A protein surface that mixes exposed hydrocarbon with charged side chains and open loops poses a problem of matching. A binder must cover the nonpolar parts while supplying partners for the polar groups it takes away from water. The site considered here, on a putative N-acetylmannosamine-6-phosphate 2-epimerase from Pseudomonadota, was such a surface, and the binder was a helical miniprotein of 80 residues. All structures and outcomes below came from a structure prediction model, and real binding may differ.

Target sequence: MSNKNIELESFLVNHLQSSLIASCQPLDDGPMDKVEHIVAMALATVAGGAKALRIEGIENVRAVAKVSNIPIVGIVKRDLTDTEVRITPFIEDVIGLAEAGATIIAFDGTDRPRPVDRLTLLNTIHEHGCIAMADCADLAGGKFLHDAGCTFIGSTLSGYLDLSTTPNEPDYQLVSDLVSAGIKVIAEGRYNSPERAAKAIELGALCVTVGSAITRLEHITGWFVQSINNAKSDI

Starting binder sequence: DDDDDEEDLKAETMMLLYRVEMKADHLFRKAEKKGGDKDEIKKAKKFFDKIIDYLKKQVKKNPELVLKIAEKIMDILEAL

In the starting model, the binder's first helix made most of the contacts. Its Met14, Met15 and Tyr18 gathered around the target's Phe11, while its Arg19 donated hydrogen bonds to the target backbone at Ala65, Ser68 and Ile70. From the second helix, Asp49 and Lys56 formed salt bridges with the target's Lys4 and Glu7, respectively. Each mutant was made from the running best, initially this design, and compared with it.

The mutant E12D+K56R+L67Y was predicted to bind more weakly. Asp12, in the first helix, still lay against the target's Asn69, and Tyr67, in the third, gained a hydrogen bond to that residue. Arg56, however, only grazed the target's Glu7, where lysine had formed a salt bridge. The lost ion pair was a plausible cause, although the three mutations could not be separated. Conserving a charge did not conserve its interaction.

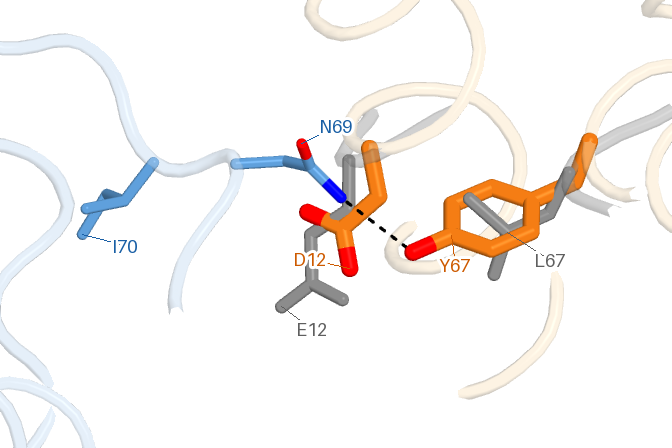
E12D and L67Y near the target's Asn69 and Ile70, with old side chains in gray, new ones in orange and target residues in blue. Here and below, any dashes link polar atoms that lie close in one sampled model; the text counts only contacts that most of the models share.

A24G left predicted binding about the same. Neither alanine nor glycine at this first-helix position touched the target steadily. Small contact gains elsewhere, such as the binder's Met15 reaching the target's Asn69 and Ile70, brought no clear benefit, and Ala24 was retained.

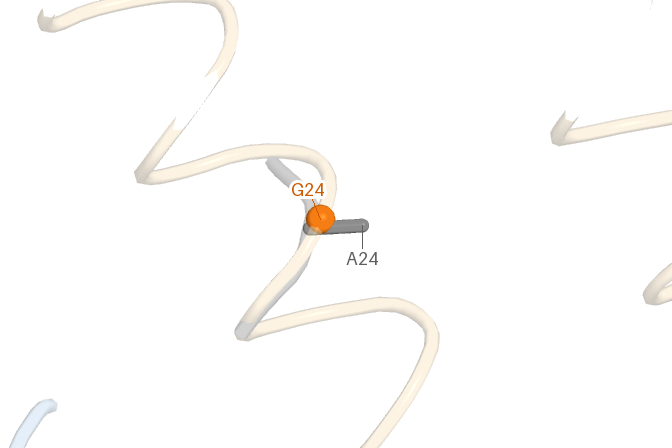
A24G, with no target residue close enough to be drawn.

Y18F+R29A was predicted to bind more tightly and became the running best. Phe18 covered the target's Glu7, Leu8 and Phe11 just as tyrosine had, while Ala29 gave up only a glancing contact with the target's Glu127 and His128. Elsewhere, the binder's Met22 settled against Gly129 and its Asp25 paired with Lys4, though its His26 lost a hydrogen bond to Glu99. Removing a hydroxyl from a largely nonpolar contact may have lowered the cost of shedding water, but either mutation could have been responsible.

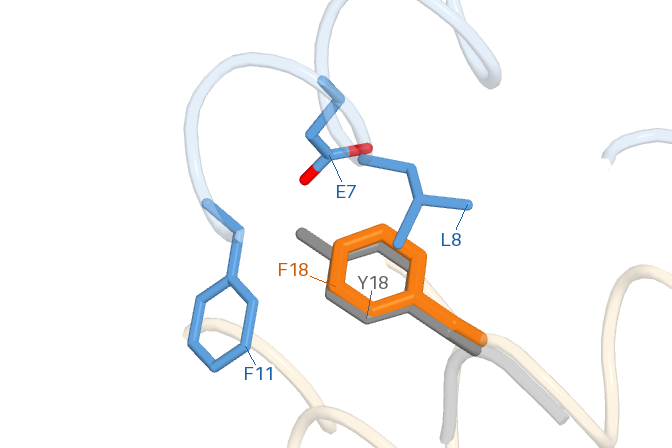
Y18F beside the target's Glu7, Leu8 and Phe11.

With M14Q, predicted binding was essentially unchanged. Glutamine rested on the target's Phe11 as methionine had. The two side chains are similar in length, which suggested that this position could accept a polar tip as long as the ring was still contacted. Met14 stayed.

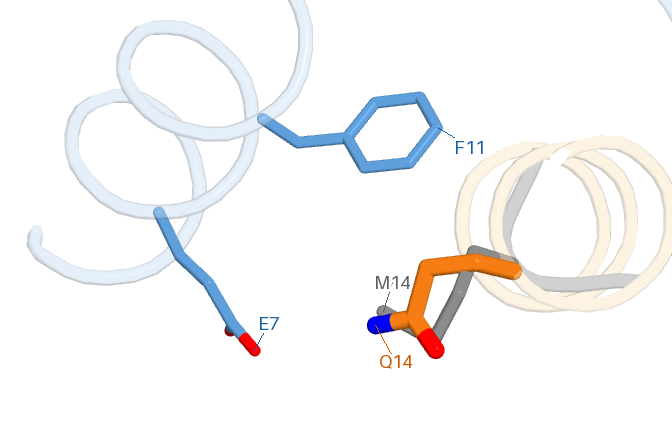
M14Q beside the target's Glu7 and Phe11.

M15T+F18I was predicted to bind far more weakly. The binder's Met15 had spanned the target's Phe11, Pro71 and Thr103, with Phe18 covering the adjoining patch, but the mutant could not be placed on the target with confidence. Threonine and isoleucine both branch at the beta carbon and reach less far than the residues they replaced, so the center of the interface may have been left underfilled.

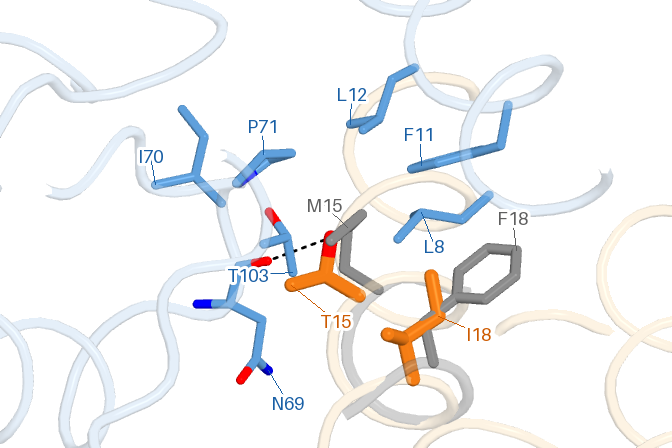
M15T and F18I with target residues including Leu8, Phe11, Pro71 and Thr103.

For F18V+R19H+D25Y, the prediction was far weaker binding. These first-helix mutations removed the ring that lay on the target's Leu8 and Phe11, the arginine that bonded to the backbone of Ala65, Ser68, Ile70 and Gly101, and the carboxylate paired with Lys4. No reliable binding geometry emerged, so the new contacts could not be read and the loss could not be assigned to one position.

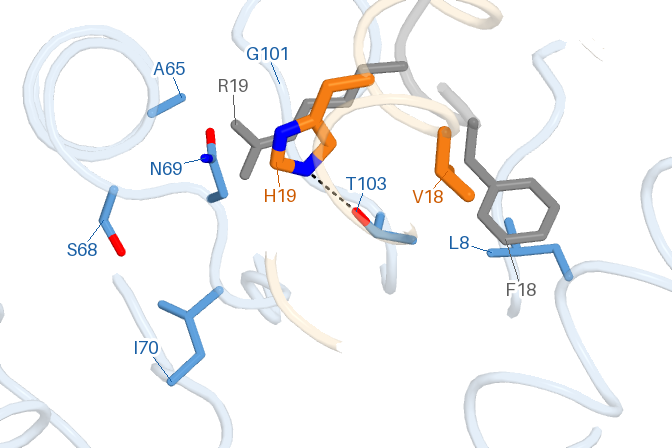
R19H and F18V with target residues including Leu8, Ala65, Ser68 and Ile70.

The single mutation E21Y was predicted to weaken binding. The binder's Glu21 had touched the target's Lys4 while lying near the like-charged Glu7, and tyrosine kept the contact without the repulsion. The surrounding charges rearranged, however: Lys4 exchanged the binder's Asp25 for Asp53 as a partner and came close to the binder's Lys56. Losing a negative charge near these lysines may have been costly, although the contacts offered no firm explanation.

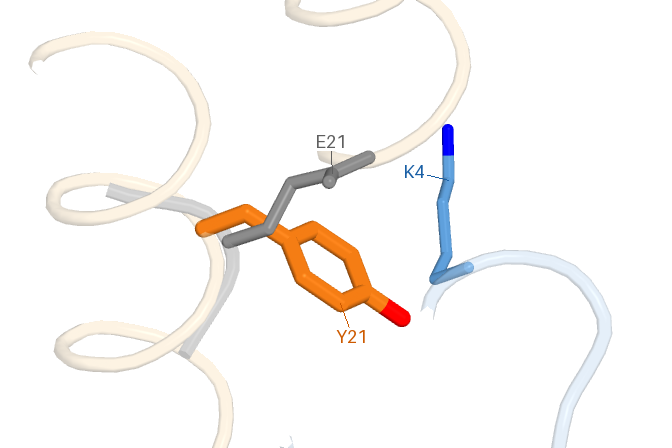
E21Y beside the target's Lys4.

R19N+K56N was predicted to bind much more weakly than the running best. The binder's Arg19 had reached the target backbone around Ser68 and Ile70, and its Lys56 had paired with Glu7. With asparagine at both positions, the model found no dependable arrangement of the complex. Asparagine can donate hydrogen bonds, but it is short and neutral, and probably could not stand in for these long cations.

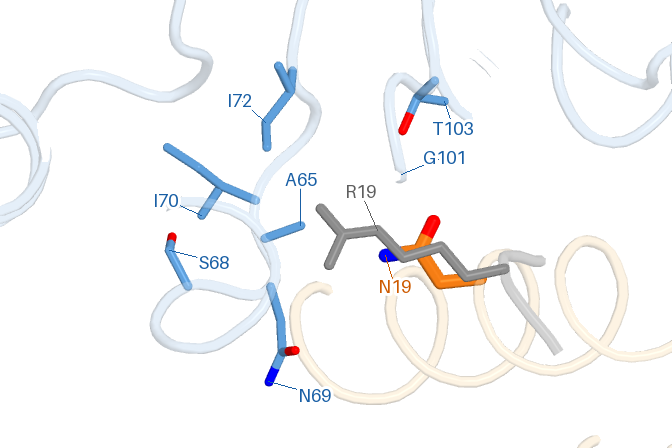
R19N with target residues including Ala65, Ser68, Asn69, Ile70 and Gly101.

D25E made little difference to predicted binding and was not adopted. The binder's Asp25 had formed a salt bridge with the target's Lys4, whereas the longer glutamate made no lasting contact. This ion pair therefore appeared dispensable, perhaps because Lys4 had other acidic binder residues nearby.

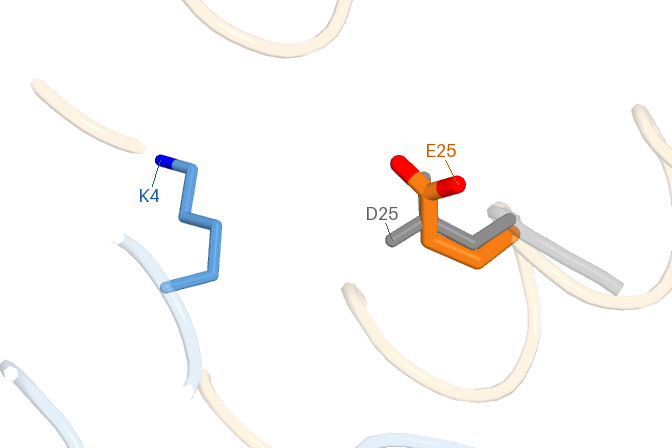
D25E near the target's Lys4.

K56V was predicted to bind far more weakly. In the second helix, Lys56 had both lain against the target's Glu7 and paired with its charge, and valine did neither. Because this mutation was made alone, it showed how much the position mattered. The arginine and asparagine mutants were consistent with the same inference, that lysine supplied a positive charge with the right reach and geometry for Glu7.

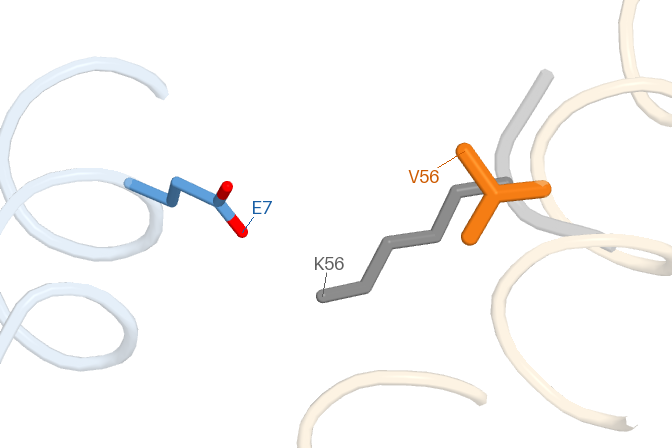
K56V near the target's Glu7.

The pair M15Q+L67Y gave far weaker predicted binding. Gln15 touched the target's Phe11, Asn69, Ile70 and Pro71 and formed a hydrogen bond to Thr103, while Tyr67 again bonded to Asn69. The contacts thus looked richer than before. A likely explanation was that burying an amide between phenylalanine and proline cost more in lost hydration than the new bonds repaid. Tyr67 had now appeared in two mutants predicted to bind more weakly, however, and might have shared the blame.

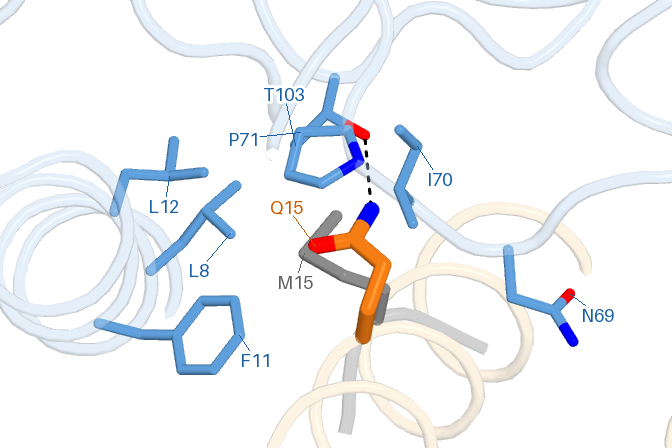
M15Q with target residues including Phe11, Asn69, Pro71 and Thr103.

M22I was predicted to bind more tightly, and it joined Y18F and R29A in the running best. Both methionine and isoleucine at this first-helix position lay against the target's Gly129, so the contacts alone did not explain the gain. Glycine leaves its backbone open to close approach, and a compact, less flexible side chain may have fitted there with a smaller loss of freedom.

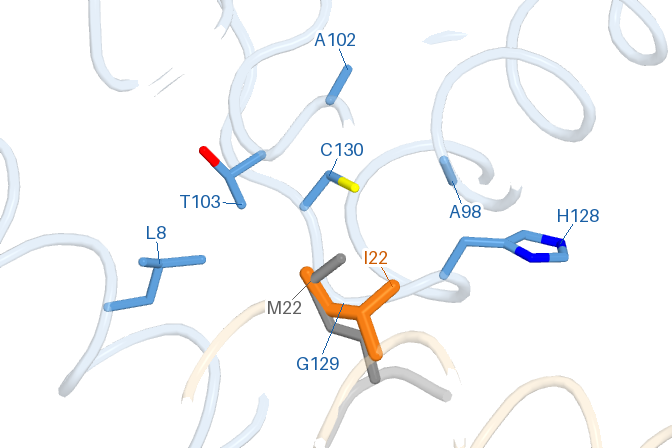
M22I with target residues including Leu8, Thr103, His128 and Gly129.

D53Q was predicted to bind about as tightly as the running best. Asp53, in the binder's second helix, had sat near the target's Glu7, and glutamine replaced that repulsion with a hydrogen bond. The apparent improvement in chemistry had no clear effect, possibly because the neighboring Lys56 already offset the charge. Asp53 remained.

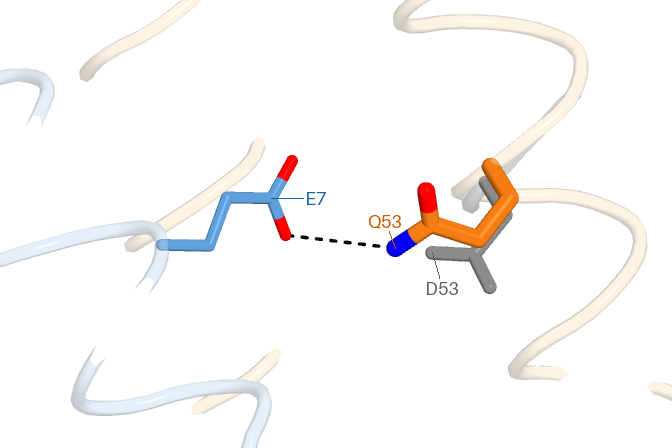
D53Q beside the target's Glu7.

Weaker binding was predicted for M15W+F18L+E21Q. Trp15 kept methionine's contacts with the target's Phe11, Leu12, Pro71 and Thr103 and added a hydrogen bond to the backbone of Asn69. Leu18 retained the partners of phenylalanine, and Gln21 only brushed the target's Asn5. Farther off, the binder's Asp8 lost its salt bridge with Lys51, and its Arg19 lost the bond to Ala65. The bulky indole may have shifted the helix, though the smaller leucine or the missing charge could also have contributed.

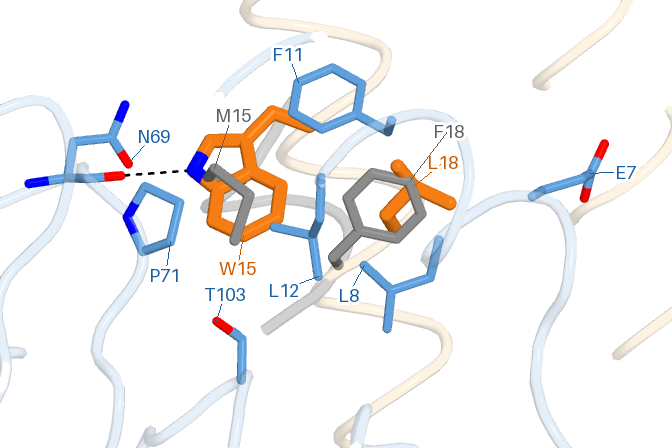
M15W and F18L with target residues including Leu8, Phe11, Asn69 and Pro71.

I41V had no appreciable effect on predicted binding. This second-helix position made no steady contact with the target before or after the loss of a methyl group, and Ile41 was kept.

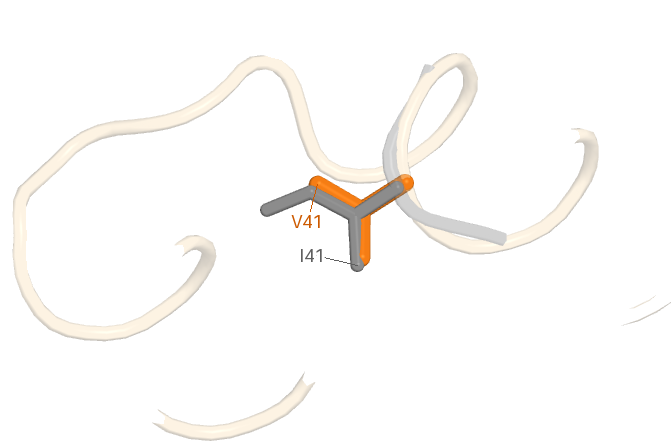
I41V, with no target residue near enough to be shown.

E12N+K45Q+N62Y was predicted to bind more tightly, and all three mutations entered the running best. Asn12 stayed against the target's Asn69, and Tyr62, in a binder loop, made no steady contact. Gln45 removed a second-helix positive charge that had been close to the target's Lys4. Meanwhile, the binder's Arg19 traded its backbone bonds to Ser68 and Ile70 for a hydrogen bond to Asn69. Relief of repulsion was a reasonable explanation for the gain, but no mutant tested it separately.

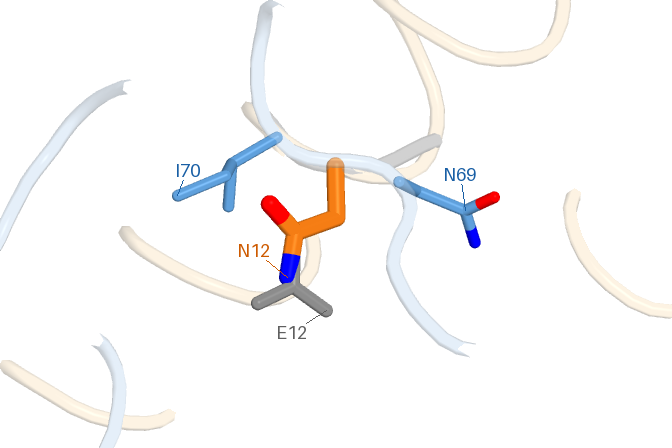
E12N beside the target's Asn69 and Ile70.

M14V+R19H+D25W was predicted to bind far more weakly. Val14 still touched the target's Phe11, and Trp25 exchanged the salt bridge with Lys4 for contact with Glu127 and His128. His19 touched only Thr103, losing arginine's hydrogen bonds to Ala65 and Asn69. The binder's Asp49 also parted from Lys4, although Glu21 and Asp53 paired with it instead. Since positions 14 and 25 had tolerated milder changes, the loss of Arg19 was the leading suspect, though unproven.

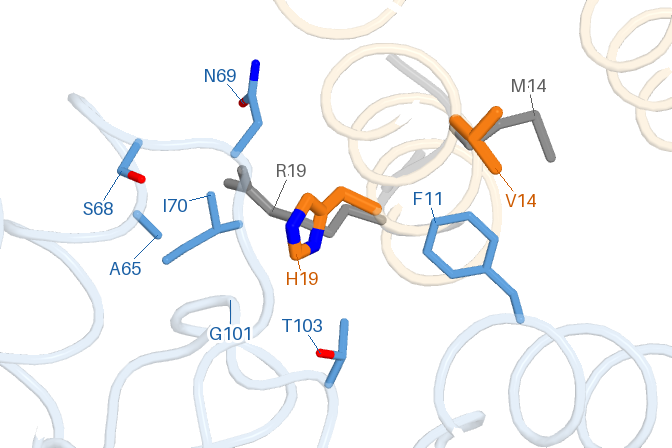
R19H and M14V with target residues including Phe11, Ala65, Asn69 and Thr103.

The best design overall carried E12N+Y18F+M22I+R29A+K45Q+N62Y. It was predicted to bind far more tightly than the starting design, and its interface was modelled with confidence.

Final binder sequence: DDDDDEEDLKANTMMLLFRVEIKADHLFAKAEKKGGDKDEIKKAQKFFDKIIDYLKKQVKKYPELVLKIAEKIMDILEAL

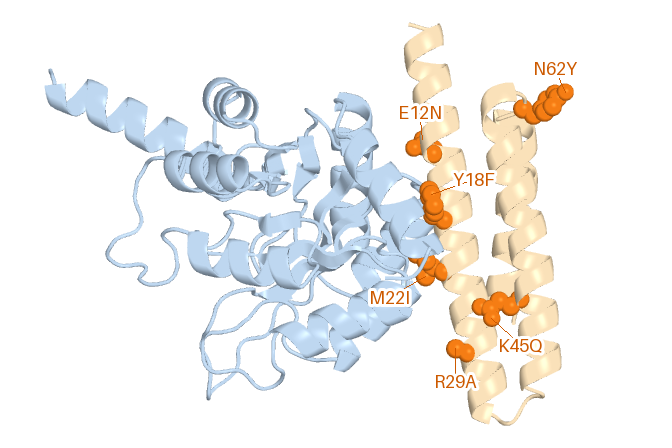
The whole final complex, with the target in pale blue, the binder in pale orange and side chains that differ from the start as orange spheres.

Taken together, the predictions favored a nonpolar helical face over the target's Leu8, Phe11, Leu12 and Pro71, with the binder's Met15 supplying flexible reach and Phe18 an aromatic ring. They also favored Ile22 against the target's Gly129, Lys56 paired with Glu7, and Arg19 donating hydrogen bonds around Ala65 and Asn69. The evidence was most direct for Ile22 and Lys56, since positions 15, 18 and 19 were changed only in combinations. Near the target's Lys4, the preferred design offered acidic side chains, including Asp25 and Asp49, and a neutral residue at position 45.

The predictions argued against polar or oversized replacements for Met15, smaller aliphatic replacements for Phe18, shorter side chains in place of Arg19 or Lys56, and tyrosine in place of Glu21. Conservative changes at positions 14, 25 and 53 mattered little, and an added hydrogen bond was not by itself a sign of tighter predicted binding.